Scientist: Which surface does this antibody Fv cover on its target, a YlbF family regulator?

Target: MSTNPYDNAHELSRSILQSEIFNNYLQTKKELDRKPASRDKVLEFRNRQMVVNRAHVTGEEVPADFIRQLSLDFAKLNQEKDIAAFFNAEAEFINMFNDIQEIIRQSIDKVLSE

Starting design: VH: QVQLQESGPGLVAPSQSLSITCTVSGFSLALNDVNWVRQPPGKGLEWLGMIYFFGITEYNSALKSRLSISKDNSKSQVFLKMNSLHTDDTARYYCARLFFVGLDYWGQGTTVTVSS VL: DIVLTQSPASLSASVGETVTITCRASGNINNELAWYQQKQGKSPQLLVYYANKLEDGVPSRFSGSGSGTQYSLKINSLQPDDFGSYYCQHQYSSPTFGGGTKLEIK

A model of the two together, with the target as the first chain:
């Protein structure tokens, strides 16, 4: 195993791509992509979610109705089995990815804090 | 199995701040909205506020100036903070998951008594 | 804020009876209404959401109805386990709860 951090970062990337969590996420994405009507619903929802996220970051106001409707529509989307499977797998992958980043951050912070 | 559990201080003095943690399991905070509700002894239910899965919050207008809701998705925790406590803030405090237009899973609640 | 007015505030009934609890909203809530049961010393439990959709595991003797500003919860053939407090709640705007209905054994 290399002591070079860049080589080890490439090995970490390969390990992530080989993980059960990532491969399940990829499989649910493939199943969703095979159903254009369901895929289009997710894409339309993601576009509205991006509007809300940008407004939140920039301090722009979004009507409460729009926010509530976005939440309700997300619940409706999750009634479709393939969409729910995709969102669940995506959340699990993001959690794993964040955990890995936290391991790296904590190791560095421990040393820097003395 | 979906569960929510509140953890709070029990007894708090007036004018102090209240902090309650809701720990969830069996569902992801990245995908689900969580609400806070309280119930004073012998009285009905009062909605306090919520945090949407995408991180935006909404508060009971009468209490908004004193409330703060936040979360940590990776720790599966939702936080309620209430400032400037009064004795009439004595209540059982619940967190609950929103499903469509109903709160389908509730914690057992934690009792907070505000007293000198 | 939309105010929810429940009636009656208290109700006595016998096992086997059919009862109806009402919830009136001060403005249209577009069926975004839920009903909860709370037994003494316990957390509330969801019975009905979106005015008329029955939560999984809730007996079919419970039903919700209504639209606009008028909503009802009906309990057919009351069982001993049905006694307790009932609350309506809306999610159309800033959520509010009704004042509750206490259902007692006659």
């Amino acid at each position: 195993m290399s002591t070079n951090p860049y080589d080890n970062a490439h090995e970490l990337s390969r390990s992530i791509l080989q993980s059960e969590i990532f491969n399940n996420y990829l499989q649910t994405k493939k199943e969703l992509d095979r159903k254009p009507a369901s895929r289009d619903k997710v894409l339309e929802f993601r576009n509205r979610q991006m509007v809300v996220n940008r407004a939140h970051v920039t301090g722009e106001e979004v009507p409460a109705d729009f926010i509530r409707q976005l939440s309700l529509d997300f619940a409706k989307l999750n009634q479709e089995k393939d969409i729910a499977a995709f969102f669940n797998a995506e959340a699990e992958f993001i959690n794993m990815f964040n955990d890995i980043q936290e391991i790296i951050r904590q190791s560095i912070d421990k040393v820097l804090s003395e | 199995q979906v569960q929510l559990q509140e953890s709070g201080p029990g007894l708090v003095a007036p004018s102090q701040s209240l902090s309650i943690t809701c720990t969830v399991s069996g569902f992801s905070l990245a995908l689900n909205d969580v609400n806070w509700v309280r119930q004073p002894p012998g009285k009905g239910l009062e909605w306090l506020g919520m945090i949407y899965f995408f991180g935006i919050t909404e508060y009971n207008s009468a209490l908004k100036s004193r409330l703060s809701i936040s979360k940590d998705n990776s720790k599966s925790q939702v936080f309620l903070k209430m400032n400037s406590l009064h004795t009439d803030d004595t209540a059982r405090y619940y967190c609950a998951r929103l499903f469509f237009v109903g709160l389908d899973y509730w914690g057992q609640g934690t009792t907070v008594t505000v007293s000198s | 804020d939309i105010v929810l007015t429940q009636s009656p505030a208290s109700l006595s009934a016998s096992v086997g009876e059919t009862v109806t609890i009402t919830c009136r909203a001060s403005g249209n809530i577009n069926n975004e209404l839920a009903w909860y049961q709370q037994k003494q010393g316990k957390s509330p439990q969801l019975l009905v959401y979106y005015a008329n959709k029955l939560e999984d595991g809730v007996p079919s003797r419970f039903s919700g109805s209504g639209s606009g500003t008028q909503y009802s919860l009906k309990i057919n053939s009351l069982q001993p386990d049905d006694f307790g407090s009932y609350y309506c709640q809306h999610q159309y705007s800033s959520p509010t709860f009704g004042g509750g209905t206490k259902l007692e054994i006659k």

Colleague: It covers a helical surface where hydrophobic residues, including Ile67, Phe74 and Ala91, lie among polar ones such as Arg68 and Ser71. Binder residues are marked HC for heavy chain or LC for light chain, with each chain numbered sequentially; unmarked residues belong to the target. None of these binders has been made or assayed, so structures and outcomes alike are predictions.

Scientist: What happens in the first trial, HC tyrosine 52 to valine with LC serine 93 to isoleucine?

Colleague: Predicted binding is weaker. The tyrosine rests against Ile67, Arg68 and Ser71, whereas valine hardly reaches the target. LC Ile93 meets Asp65, and Arg68 switches its salt bridge from HC Glu58 to LC Glu32, apparently without compensating.

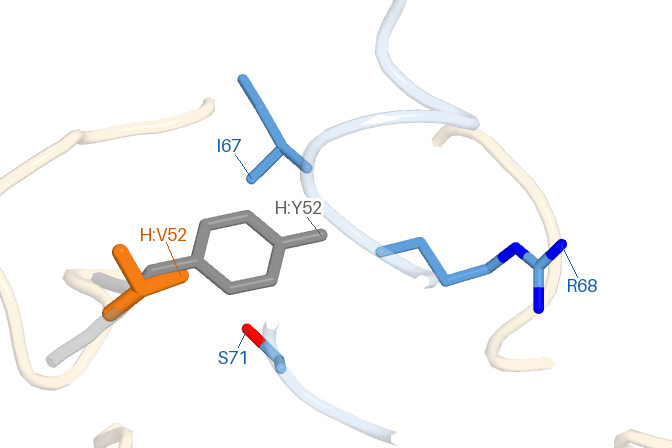
HC tyrosine 52 to valine, with the old side chain gray, the new one orange, and target Ile67, Arg68 and Ser71 blue. Throughout, dashed lines are the polar contacts of just the one model drawn; a bond that most other predictions lack is treated as absent in the text.

Scientist: And HC aspartate 33 to alanine with LC serine 93 to glutamate?

Colleague: That is a predicted loss against the start. Alanine cannot keep the aspartate's hydrogen bond to Ser71, and LC Glu93 finds no lasting partner. Arg68 again leaves HC Glu58 for LC Glu32.

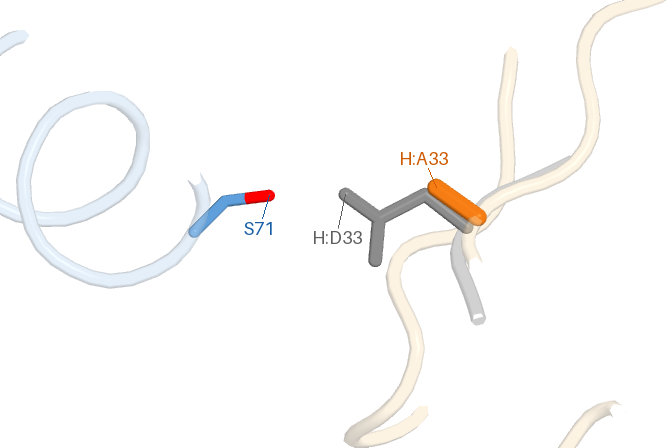
HC aspartate 33 to alanine beside target Ser71.

Scientist: What about HC alanine 30 to leucine with HC phenylalanine 99 to proline?

Colleague: The pair is predicted to be helpful and becomes the running best. Alanine only grazes Ala91, while leucine nestles against Ala91 and Ile94. Position HC 99 stays peripheral, so added hydrophobic burial plausibly outweighs the packing lost elsewhere, at Phe45 and Gln79.

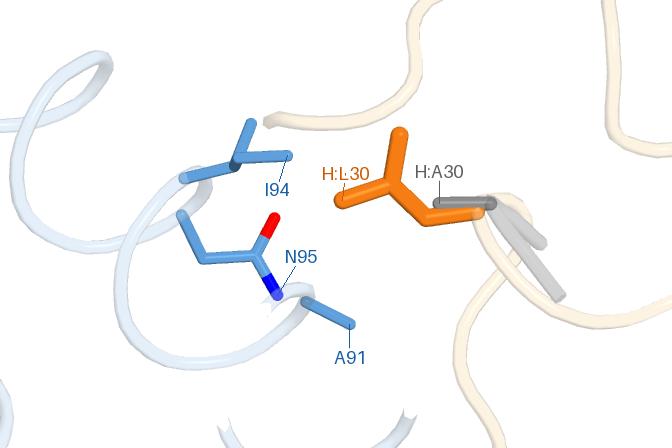
HC alanine 30 to leucine near target Ala91, Ile94 and Asn95.

Scientist: How does HC aspartate 33 to glutamate fare with HC tyrosine 52 to asparagine?

Colleague: It is predicted to be very damaging. The original residues both engage Ser71, but the variant has no reliable placement, so its contacts cannot explain the loss.

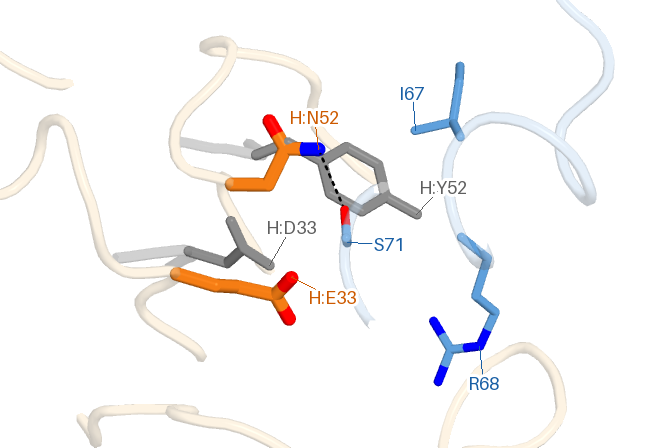
HC tyrosine 52 to asparagine and HC aspartate 33 to glutamate near target Ile67, Arg68 and Ser71.

Scientist: And HC tyrosine 52 to valine with HC proline 99 to tyrosine?

Colleague: This design is predicted to bind more weakly. Valine keeps Ile67 but gives up Arg68 and Ser71, while HC Tyr99 only brushes Gln79. Both valine trials lose, suggesting that it is too short here.

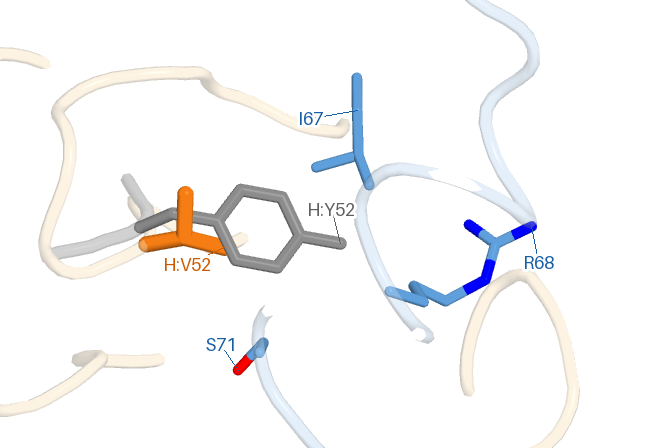
HC tyrosine 52 to valine beside target Ile67, Arg68 and Ser71.

Scientist: What of HC aspartate 33 to glutamate with LC tyrosine 92 to lysine?

Colleague: The pair is predicted to be harmless but no better, so it is not kept. Glutamate preserves the Ser71 hydrogen bond, and LC 92 still just skims Arg68. This points to HC Asn52 as the likelier cause of the earlier large loss.

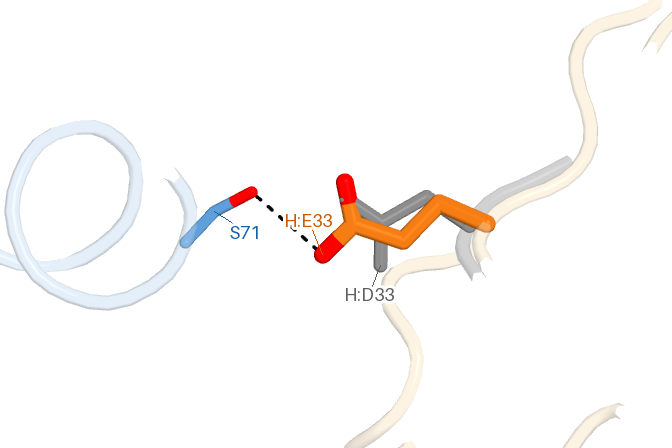
HC aspartate 33 to glutamate beside target Ser71.

Scientist: And HC isoleucine 56 to proline with LC glutamate 32 to glutamine?

Colleague: That is a predicted gain, and both substitutions carry forward. Proline keeps Ile67 but releases Val52, LC 32 remains at the fringe of Leu72, and HC Phe53 regains Phe45. These contacts do not clearly explain the gain.

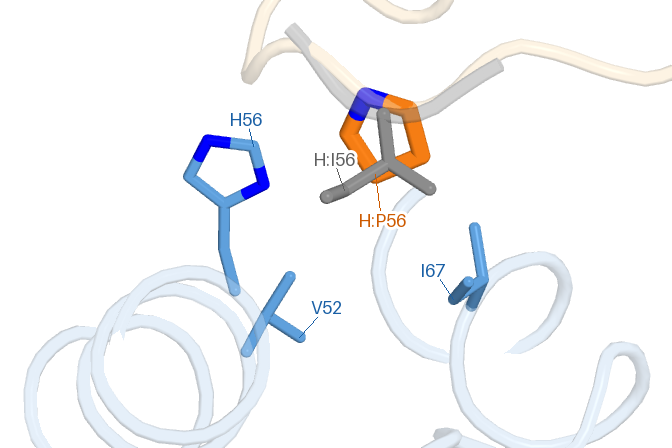
HC isoleucine 56 to proline near target Val52, His56 and Ile67.

Scientist: What comes of HC leucine 30 to phenylalanine with HC phenylalanine 54 to lysine?

Colleague: Predicted binding is far weaker, with no trustworthy bound arrangement. Lysine brings a charge to where HC Phe54 covers Val52, Ile67 and Leu70, and HC Phe30 may crowd Ala91 and Ile94. Either could be responsible.

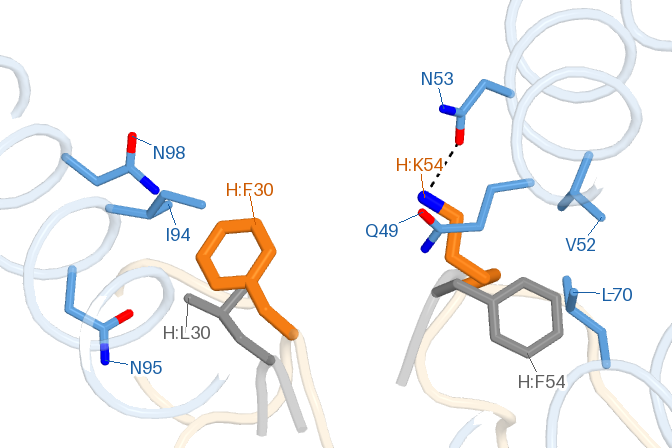
HC phenylalanine 54 to lysine and HC leucine 30 to phenylalanine near target Val52, Leu70 and Ile94.

Scientist: And HC serine 28 to threonine with HC glutamate 58 to isoleucine?

Colleague: Together they are predicted to be harmful. Threonine, like serine, scarcely meets Ala91 and Asn95. Isoleucine forfeits the Arg68 salt bridge, probably the main cost, despite a new backbone hydrogen bond between LC Tyr92 and Arg68.

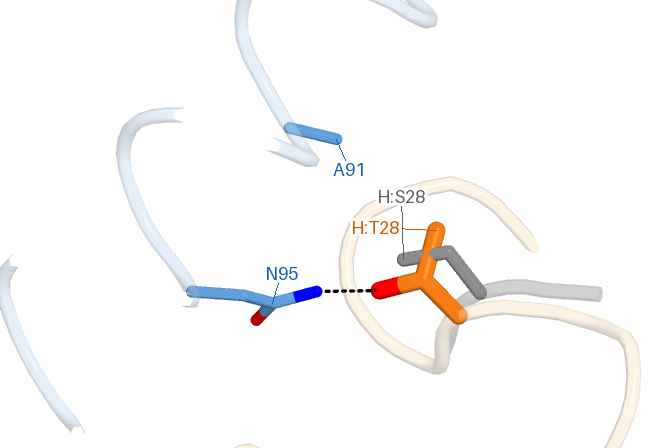
HC serine 28 to threonine near target Ala91 and Asn95.

Scientist: How about HC phenylalanine 100 to aspartate with LC tyrosine 92 to asparagine?

Colleague: The result is a predicted loss. The phenylalanine spans Leu72 and Ala75, while aspartate reaches only Ala75, and its charge probably suits that nonpolar patch poorly. Contact between LC 92 and Arg68 stays marginal.

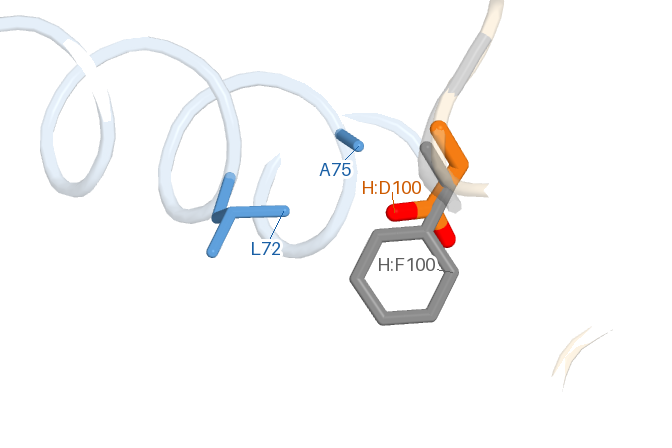
HC phenylalanine 100 to aspartate beside target Leu72 and Ala75.

Scientist: And HC serine 28 to asparagine with HC tyrosine 52 to histidine?

Colleague: Predicted binding is weaker. Histidine keeps Ile67 and hydrogen-bonds to Ser71 but lets go of Arg68, and HC Phe54 loses Ser71. HC Asn28 adds little contact. A polar bond seems a poor exchange for broad packing.

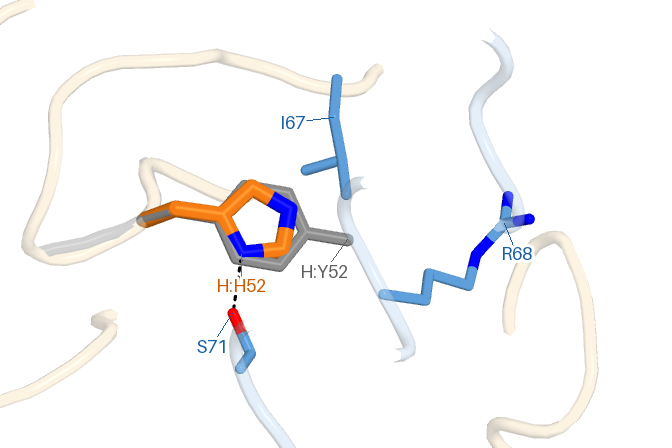
HC tyrosine 52 to histidine beside target Ile67, Arg68 and Ser71.

Scientist: What about HC phenylalanine 53 to threonine with HC glutamate 58 to lysine?

Colleague: That is a large predicted loss, and the binder cannot be placed with confidence. Threonine removes the ring lying against Phe45 and Phe74, while lysine could repel Arg68, the glutamate's partner.

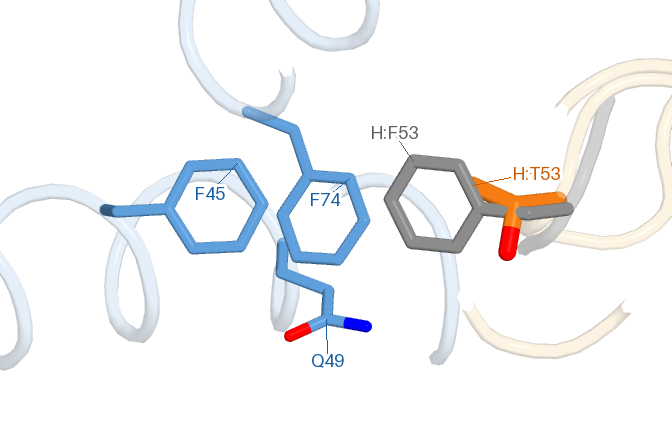
HC phenylalanine 53 to threonine near target Phe45, Gln49 and Phe74.

Scientist: And HC serine 28 to lysine with HC aspartate 33 to asparagine?

Colleague: This design is predicted to bind more tightly and becomes the running best. Lysine reaches farther than serine, lying along Ala91 and Glu92 and hydrogen-bonding to Asn88. Asparagine retains the Ser71 bond, and framework HC Ser74 gains one to Asp99. Neither substitution can take sole credit.

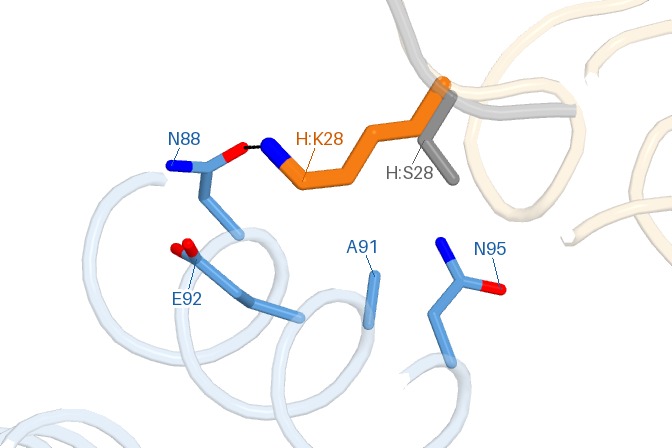
HC serine 28 to lysine near target Asn88, Ala91, Glu92 and Asn95.

Scientist: What follows from HC lysine 28 to threonine with LC serine 93 to glutamate?

Colleague: They are predicted to be tolerated, leaving the running best unchanged. Threonine trades the lysine's contacts for a hydrogen bond to Asn95, and LC 93 still hardly meets Arg68. The Asp99 bond also disappears, so neither it nor the lysine appears essential.

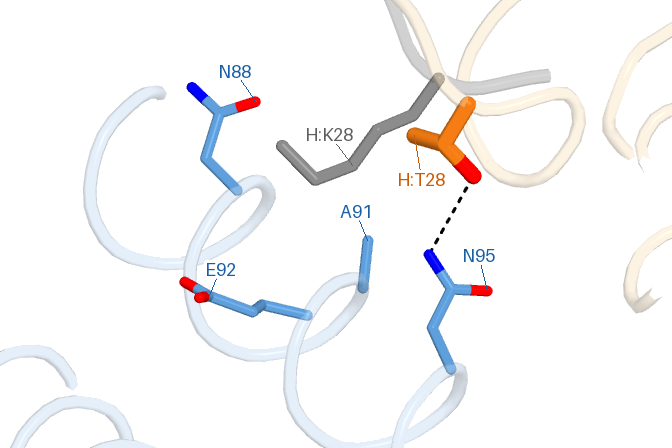
HC lysine 28 to threonine near target Asn88, Ala91, Glu92 and Asn95.

Scientist: And HC tyrosine 52 to glutamate with HC glutamate 58 to tyrosine?

Colleague: The swap is predicted to be very harmful. HC Glu52 takes over the Arg68 salt bridge and bonds to Ser71, and HC Tyr58 leans on Arg68, but HC Phe54 loses Ile67 and Ser71. Burying a charge beside Ile67 may cost more than the new bonds return.

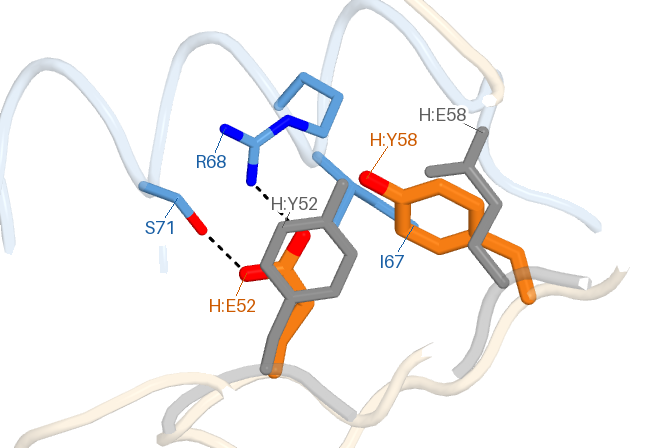
HC tyrosine 52 to glutamate and HC glutamate 58 to tyrosine near target Ile67, Arg68 and Ser71.

Scientist: How about HC leucine 30 to phenylalanine with HC tyrosine 52 to arginine?

Colleague: Predicted binding is much weaker, and no dependable complex emerges. Arginine may repel Arg68, where tyrosine fits, and phenylalanine may be too bulky beside Ala91 and Ile94.

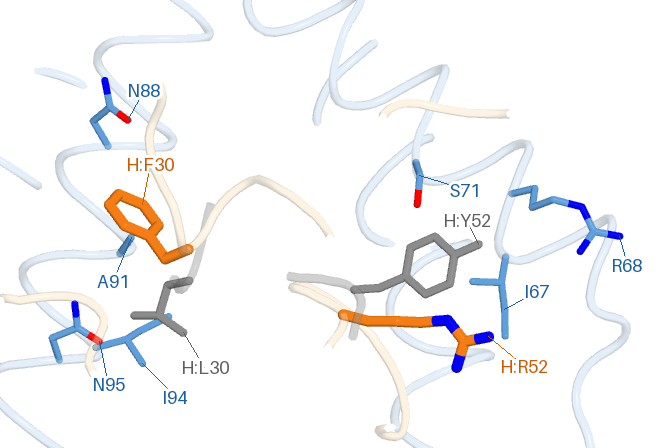
HC tyrosine 52 to arginine and HC leucine 30 to phenylalanine near target Ile67, Arg68, Ala91 and Ile94.

Scientist: And HC leucine 31 to tryptophan with HC proline 56 to tyrosine?

Colleague: The pair is predicted to be severely damaging. Tryptophan keeps Phe74 and Ala91 but loses Phe87 and Asn88, and the hydrogen bonds from HC Lys28 and HC Ser74 vanish. Tyrosine adds packing and bonds to the backbone of Val52 and His56, so a poorly fitting tryptophan seems the likelier cause.

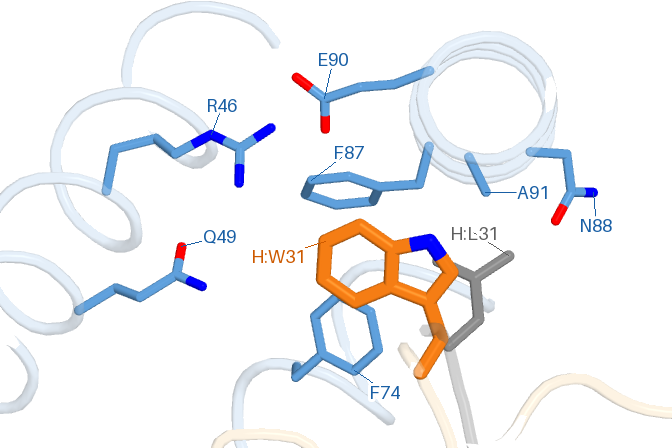
HC leucine 31 to tryptophan near target Phe74, Phe87, Asn88 and Ala91.

Scientist: Which design is best overall?

Colleague: It carries HC Lys28, Leu30, Asn33, Pro56 and Pro99 on the heavy chain, plus LC Gln32, and its predicted binding is far stronger than the start's.

Final design: VH: QVQLQESGPGLVAPSQSLSITCTVSGFKLLLNNVNWVRQPPGKGLEWLGMIYFFGPTEYNSALKSRLSISKDNSKSQVFLKMNSLHTDDTARYYCARLPFVGLDYWGQGTTVTVSS VL: DIVLTQSPASLSASVGETVTITCRASGNINNQLAWYQQKQGKSPQLLVYYANKLEDGVPSRFSGSGSGTQYSLKINSLQPDDFGSYYCQHQYSSPTFGGGTKLEIK

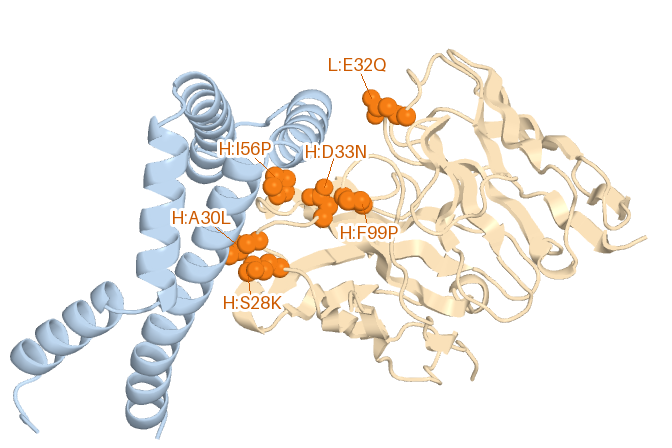
The final complex, with the target pale blue, the binder pale orange and side chains that differ from the start as orange spheres.

Scientist: What does this target want from a binder?

Colleague: The predictions favor a closely fitted hydrophobic interface. HC Leu30 and HC Leu31 cover the patch around Ala91, while aromatic rings suit four sites: HC Tyr52 across Ile67 and Arg68, HC Phe53 against Phe45 and Phe74, HC Phe54 over Val52 and Leu70, and HC Phe100 on Leu72 and Ala75. They also favor an acid at HC 58 for Arg68 and a hydrogen-bonding side chain at HC 33 for Ser71, with lysine or threonine acceptable at HC 28. Although paired substitutions blur individual blame, the predictions argue against shrinking those rings, replacing them with charges, enlarging the leucines or removing the acid at HC 58.